# Nanobody design against a DUF1934 domain-containing protein

The target is a DUF1934 domain-containing protein from Alicyclobacillus.

Target sequence: MFWLSDNEHNRQAQTCGLSWERYTEGSGDAEVERIPAAVWRQRGRAHYVSYEEPVSDKTGDVRTTLKIEADALTWIRHGLVTWTHTFRAGEEHTSRMLVGGQAMEITTSTKRLEIDVTGHGGRVFMEYDMIMGGDPQRIRLTLRFEQGECHEAHE

Starting nanobody, numbered sequentially along the chain, as is the target: EVQLAESGGGLVEPGGSLRLSCAASGRSLMVFLMGWGRQAPGKQRELVATITDEGKTDYVDSVKGRFTISRDNAKNTVYLQMNSLKPEDTAVYYCNAFVFSPSGRFYLSWGQGTQVTVSS

Structure prediction before any mutation:
């Protein structure tokens, strides 16, 4: 099967539910985070999921976009935090995060990246080592997003 | 979550000084970066000064040379010494703490604020 269109088959922004499940090796439990009103958009082969980052006890100061490609996930943050960082299996990536006039260098070593996107939503699983000025920490993340039609009808 | 408690605000004449303090307490999350922001009436909140756990500081241009941020890591407390105060410095001053987790989650906490008023 091939897709004939480019921009004509690009989807207008649509509301989706998004959930993160995050596990830091050595911790007892996974952290689960739900974002009920993310915005999903497709441009060509790339998918973009955007939301306000729940980074404080007050909303607002950071907007996050997840760029999802066939073999990569890119975190894009703007606002109080400015940071773009890409994950690809088998790849080490270094980027700079800017917060309040201060820069911090972030390095990841991505061990696994599994991406499945359909017409109704997607799943991204990744496992990586995070290095930021200390001992590496192993992280496993599962991201799910799905097109909402009715909250009571789907979970 | 990190809870933040500010103190030291008040009313002062132009040219005067105030010292703000902010103690961080609560969860065992690592607090990488602490700072102060301010919000004047009708304006957006702006960051004023930041300090890392290693003591590296940064300031917005309008306060350089007048304000000094310092930090006591043992007490998780940050201070803002404000000298040569101007009416334009009138604002609610908020302490903040930035935590970045290896799982890619960024946590930013703001205090409730302390009023600084500079008027003749």
């Amino acid at each position: 099967m091939f897709w004939l269109s480019d921009n004509e088959h690009n989807r207008q922004a649509q509301t989706c539910g998004l959930s993160w499940e995050r596990y830091t090796e050595g911790s007892g439990d996974a952290e689960v985070e739900r974002i009920p009103a993310a915005v999903w958009r497709q441009r060509g082969r790339a998918h973009y999921v955007s939301y306000e980052e729940p980074v404080s006890d007050k909303t607002g100061d950071v907007r996050t976009t997840l760029k999802i490609e066939a073999d990569a996930l890119t975190w894009i943050r703007h606002g109080l935090v400015t940071w773009t960082h890409t994950f690809r299996a088998g790849e080490e990536h270094t980027s700079r995060m800017l917060v309040g006039g201060q820069a911090m260098e972030i390095t990841t070593s991505t061990k696994r990246l599994e991406i499945d996107v359909t017409g109704h939503g997607g799943r991204v699983f990744m496992e990586y080592d995070m290095i930021m000025g200390g001992d590496p920490q192993r992280i496993r993340l599962t991201l799910r997003f799905e097109q909402g039609e009715c909250h009571e009808a789907h979970e | 979550e990190v809870q933040l408690a500010e103190s030291g605000g008040g009313l002062v004449e132009p040219g005067g000084s105030l010292r703000l303090s902010c103690a961080a307490s609560g969860r065992s999350l690592m607090v990488f970066l602490m700072g102060w922001g301010r919000q004047a009436p009708g304006k957006q909140r702006e960051l004023v000064a930041t300090i890392t756990d290693e003591g590296k500081t940064d300031y917005v241009d309008s306060v350089k040379g007048r304000f000094t941020i310092s930090r006591d890591n043992a007490k998780n407390t940050v201070y803002l010494q404000m000298n040569s105060l101007k009416p334009e410095d009138t604002a609610v001053y908020y302490c903040n703490a930035f935590v970045f987790s290896p799982s890619g989650r960024f946590y930013l906490s703001w205090g409730q604020g302390t009023q600084v008023t500079v008027s003749s």

All structures and binding outcomes here are computed predictions, not experimental measurements.

## The CDR3 loop and its surroundings

The first trial, F98Y/P102G/Y107D, greatly reduces predicted binding relative to the starting design. In that design, the binder's Phe98 lies against target Leu80 and Val99, while Pro102 rests on target Met130, Gln137 and Ile139 and hydrogen-bonds through its backbone to Tyr128. Binder Tyr107 only grazes target Val55. Glycine removes the proline's packing surface and may loosen the loop, but the variant has no reliable pose in which to check this.

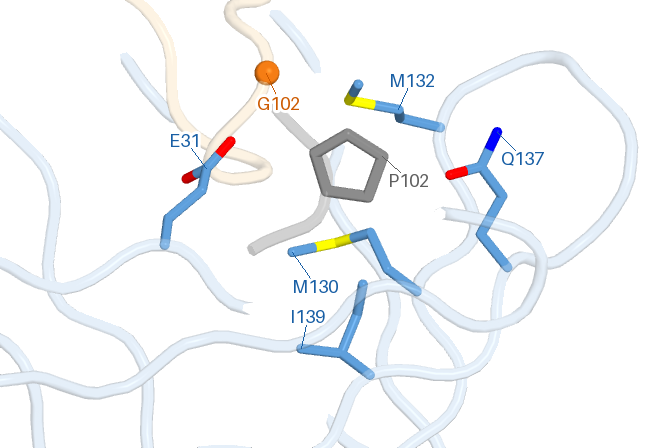
P102G overlaid on the earlier pose near target Met130, Gln137 and Ile139, with the old side chain in gray, the new in orange and target residues in blue. Only one of the repeated predictions is pictured each time, with dashes for its possible hydrogen bonds; the description keeps to bonds found in a majority of the models.

S101G/G104N/F106W is also predicted to be strongly deleterious. Beforehand, binder Ser101 has no lasting contact, the Gly104 backbone hydrogen-bonds to target Arg77, and Phe106 touches target Val81. A polar amide and a bulky indole may fit poorly here, although the mutant cannot be placed with confidence.

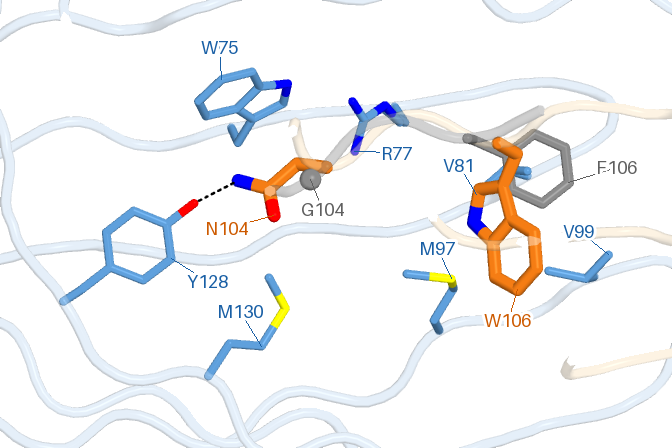
F106W and G104N among target Trp75, Arg77, Val81 and Tyr128.

With T52S/P102G/Y107P, the modelled interaction becomes much weaker, and no dependable pose emerges. Serine lacks the methyl group of binder Thr52, which lies against target Gln102, and proline restricts the backbone at 107. The loss of binder Pro102 is shared with the first trial, making it a suspect without isolating it.

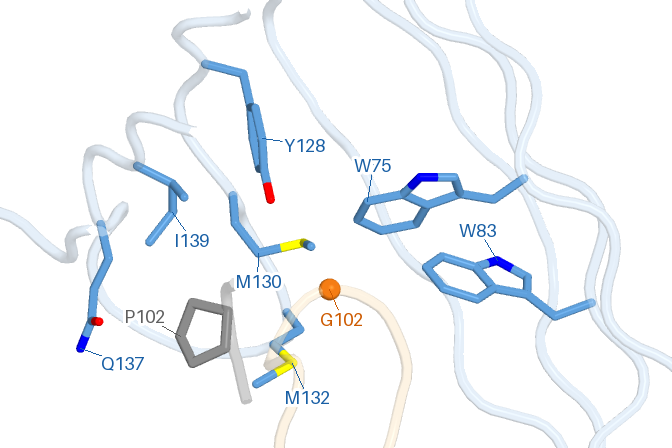
P102G superimposed on the earlier pose, beside target Tyr128, Met130, Gln137 and Ile139.

D58N/S103G is inferior to the starting design by the score. In CDR2, Asn58 settles against target Gly101, which the aspartate only brushed. Binder Ser103 had contacted target Arg22 and Ile139, with a backbone hydrogen bond to Arg22, whereas glycine bonds to target Tyr128 instead. Binder Pro102 loses its own bond to Tyr128 and its contact with Ile139, and Phe100 leaves target Trp83, suggesting that a more flexible loop tip has rearranged.

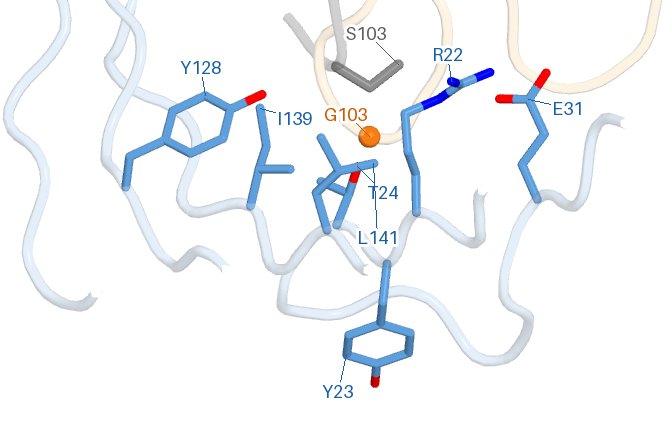
S103G with target Arg22, Tyr128 and Ile139.

F98Q/S101R/F106Y is predicted to destabilize the complex. The binder's Arg101 gains a salt bridge to target Glu31, and Tyr106 extends beyond target Val81 to Val55 and Val99. However, Gln98 keeps only target Val99, giving up Leu80, while binder Lys56 and Phe100 stop packing against target Gln102 and Trp83, respectively. The new contacts may not compensate for a polar side chain on a hydrophobic patch.

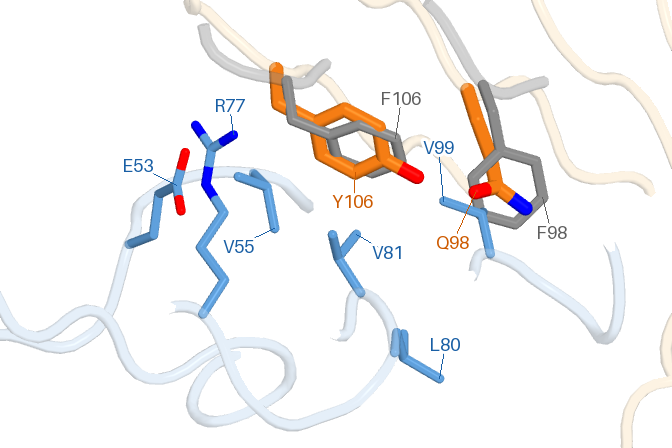
F106Y and F98Q near target Val55, Leu80, Val81 and Val99.

Predicted binding is reduced by D58N/S101G/P102L. Binder Asn58 again meets target Gly101, and position 101 of the binder remains uninvolved. Leucine reproduces none of the proline's contacts and merely skims target Thr24, while neighbouring Ser103 loses its bond to target Arg22. Since leucine is also hydrophobic, the proline probably contributes shape as well as nonpolar surface.

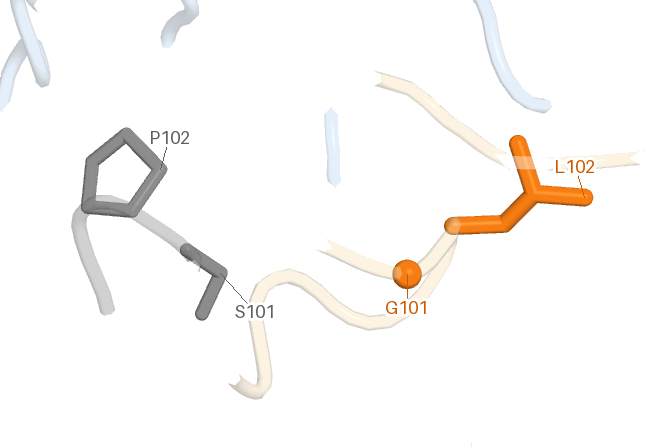
P102L and S101G, with the old binder laid onto the new pose and no target residue near enough to draw.

The next trial, T50D/F106D, is far inferior by the score and yields no trustworthy pose. Binder Thr50 had hydrogen-bonded to target Gln102 and the Gly100 backbone, and Phe106 had covered target Val81. Both positions now carry a carboxylate, which is costly to remove from water and is plausibly unsuited to these uncharged partners.

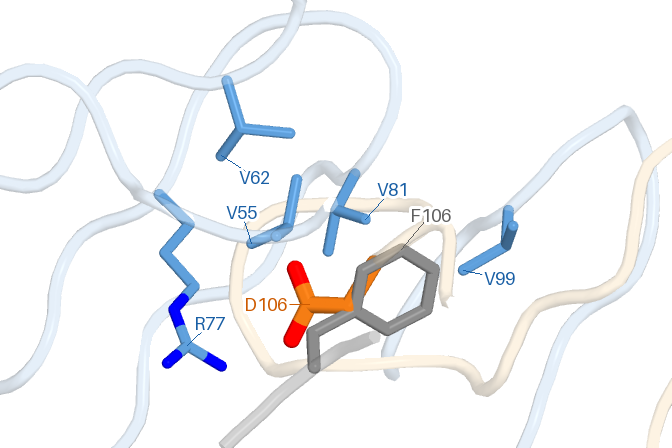
F106D placed on the earlier pose, near target Val55, Arg77, Val81 and Val99.

S101D/S103N weakens the modelled interaction. Binder position 101, previously free of steady contacts, now holds a negative charge near target Glu31. Asn103 keeps the backbone bond to target Arg22 but lies against Glu31 rather than Arg22 and Ile139, and binder Pro102 loses its bond to target Tyr128. Repulsion and a displaced loop tip are both possible causes.

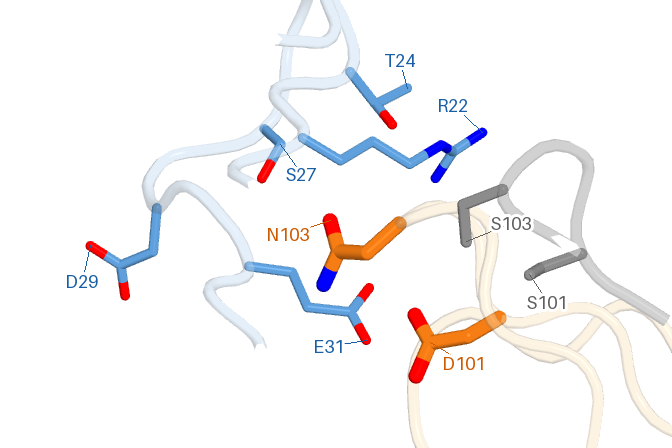
S103N and S101D near target Arg22, Thr24 and Glu31, with the old binder laid onto the new pose.

D58Y/G104S leaves predicted binding essentially unchanged. Binder Tyr58 rests on target Gly101, while Ser104 loses the glycine's bond to target Arg77 and only grazes Arg22. Elsewhere, binder Leu47 and Arg105 gain target Gly100 and Trp20, respectively, but Phe100 withdraws from target Trp83 and Ile106. Gains and losses appear to cancel, and the starting design is retained.

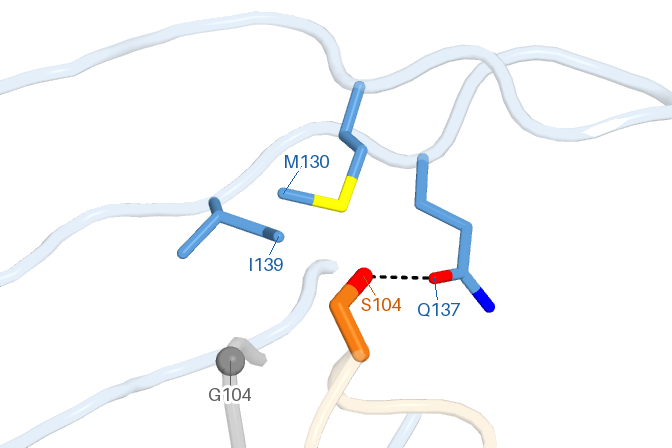
G104S near target Met130, Gln137 and Ile139, with the old binder laid onto the new pose.

## The surface around target Arg77 and Arg22

G104M/F106V improves predicted binding and becomes the best design so far. The binder's Met104 keeps the backbone bond to target Arg77 and adds a side chain among target Trp75, Trp83, Phe87, Tyr128 and Met130. Val106 lies against Arg77 in place of the phenylalanine's contact with Val81, and binder Phe100 relinquishes Trp83. A long, flexible, nonpolar side chain suits such an aromatic pocket, so filling it is a likely source of the gain, though the valine may contribute. Both mutations are carried forward.

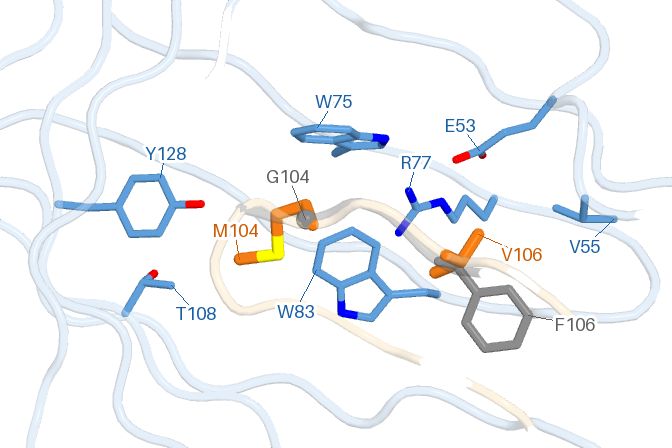
G104M and F106V with target Val55, Trp75, Arg77, Trp83 and Tyr128.

On this background, L33D/T50Q/R105M is predicted to destabilize the complex severely. It puts a charge where binder Leu33 lay against target Val99 and Gln102, lengthens the residue at 50 that bonded to Gln102, and removes the salt bridge between binder Arg105 and target Glu31. Any of these could matter, and the pose is too uncertain to separate them.

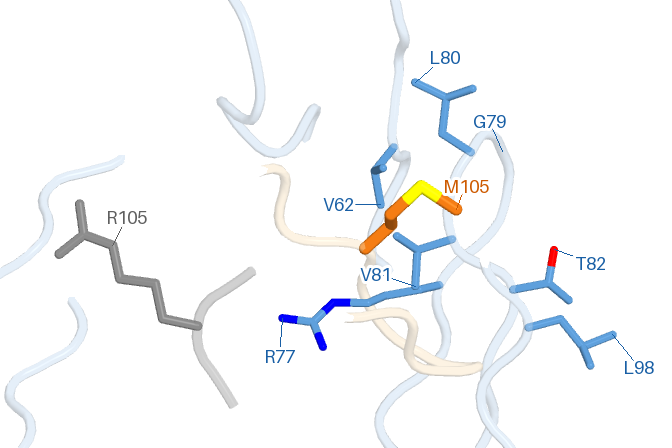
R105M overlaid on the earlier pose, near target Arg77, Leu80 and Val81.

D58S/F98Y/M104V is predicted to be deleterious. Binder Val104 retains target Trp75, Trp83, Met130 and the Arg77 bond, but does not reach Phe87 or Tyr128. Tyr98 keeps target Val99 and touches Gly100 while losing Val81 and Met97, and Ser58 remains peripheral. Binder Arg105 also switches from target Glu31 to Glu33. The result is consistent with an underfilled pocket, poorer packing at binder position 98, or both.

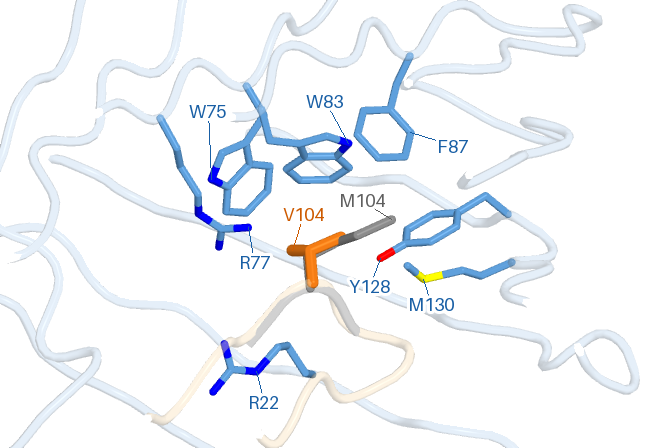
M104V among target Trp75, Trp83, Phe87, Tyr128 and Met130.

The modelled interaction also gets weaker with P102M/S103F, and the pose shifts. Binder Phe103 spreads over target Trp20, Arg22, Glu31 and Leu141 but lacks the serine's backbone bond to Arg22. Met102 abandons the proline's site and only brushes target Thr24 and Glu31, much as leucine drifted away earlier. Binder Arg105 exchanges target Glu31 for Glu33 and Glu53. The added contacts apparently cannot replace a well-seated loop tip.

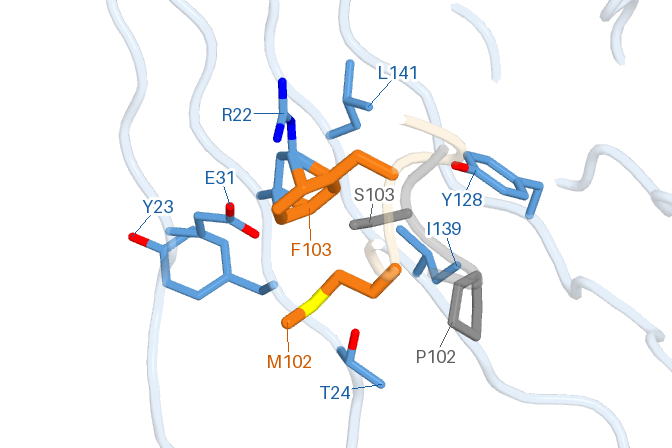
S103F and P102M near target Arg22, Thr24, Glu31 and Leu141.

V99T/S103D/Y107R is superior by the score and is adopted as the best design so far. The contacts do not explain the gain. Binder Thr99, like the valine, has no steady partner; Asp103 preserves the serine's packing and backbone bond with target Arg22; and Arg107 lies against target Val55, as tyrosine did. An acid near Arg22 may be electrostatically favorable, but no salt bridge to it appears.

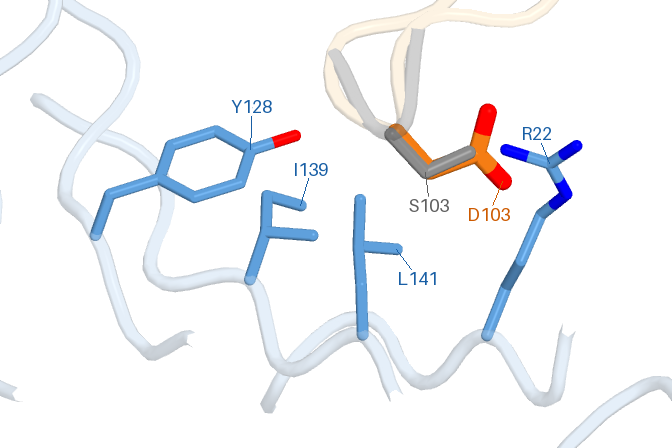
S103D with target Arg22, Tyr128, Ile139 and Leu141.

## CDR2 and the target's Gly100–Gln102 turn

T50N/D58N is predicted to stabilize the complex further, and both mutations join the best design so far. Binder Asn50 preserves the threonine's hydrogen bonds to target Gln102 and the Gly100 backbone. Asn58 now also bonds to that backbone, and binder Phe32 gains contact with Gln102. Unlike a charged aspartate, an amide can donate a hydrogen bond to an exposed carbonyl. D58N also featured in earlier variants with reduced predicted binding, so any benefit seems to depend on the accompanying residues.

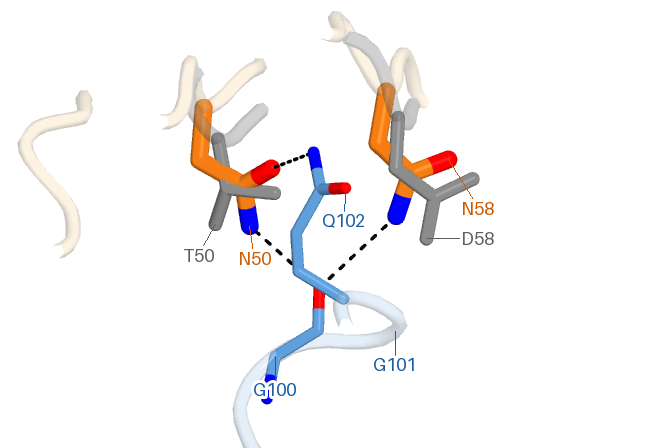
T50N and D58N beside target Gly100, Gly101 and Gln102.

N50S/K56D/D103R sharply reduces predicted binding. The shorter Ser50 loses the binder's hydrogen bonds from that position to target Gly100 and Gln102, while Asp56 keeps its backbone bond to Gln102. Binder Arg103 retains target Arg22, packs against Tyr23 and Ile139, hydrogen-bonds to Thr24, Ser27 and Asp29, and forms a salt bridge with Glu31. The lost CDR2 bonds or the charge reversals may outweigh these additions; a larger contact network does not guarantee a better prediction.

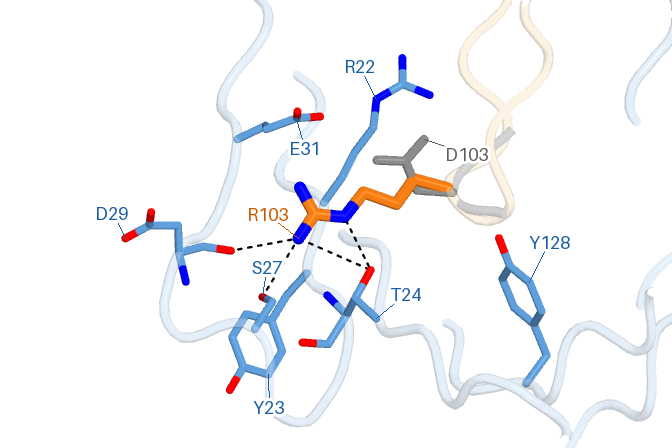
D103R among target Arg22, Thr24, Ser27, Asp29 and Glu31.

## The final design and the target's preferences

The best design overall carries T50N/D58N/V99T/S103D/G104M/F106V/Y107R. It is far superior to the start by the score, and its interface is predicted with confidence.

Final sequence: EVQLAESGGGLVEPGGSLRLSCAASGRSLMVFLMGWGRQAPGKQRELVANITDEGKTNYVDSVKGRFTISRDNAKNTVYLQMNSLKPEDTAVYYCNAFTFSPDMRVRLSWGQGTQVTVSS

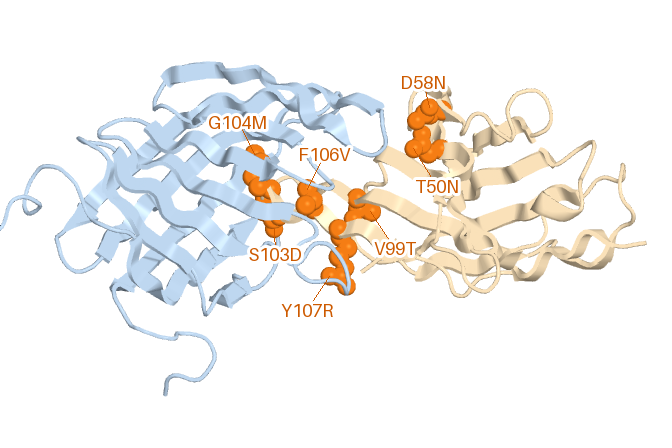
The final complex, with the target in pale blue, the binder in pale orange and side chains that differ from the start as orange spheres.

The predictions favor a hydrophobic CDR3 core. At binder position 104, a long nonpolar side chain such as methionine reaches the pocket lined by target Trp75, Trp83, Phe87, Tyr128 and Met130. Binder Phe98 covers target Val81, Met97 and Val99, and the untested Phe100 covers target Met97, Met104, Ile106, Met130 and Met132. Binder Pro102 seats the tip against target Met130, Gln137 and Ile139, and every variant replacing it is predicted to bind less well.

Around this core, the models favor binder asparagines at 50 and 58 for the target's Gly100–Gln102 turn, with nonpolar Phe32 and Leu33 against target Val99. A compact valine suits binder position 106, and serine or aspartate at 103 maintains the backbone bond to target Arg22. In the final model, binder Arg105 and Arg107 form salt bridges with target Glu31 and Asp57, respectively, and the Leu108 backbone pairs with target Val55.

The predictions argue against acids at binder positions 33, 50, 101 and 106, more polar residues at 98, bulky residues at 103, and shortening the side chains at 50 or 104. Because mutations were always tested in combination, these preferences are inferences rather than isolated effects.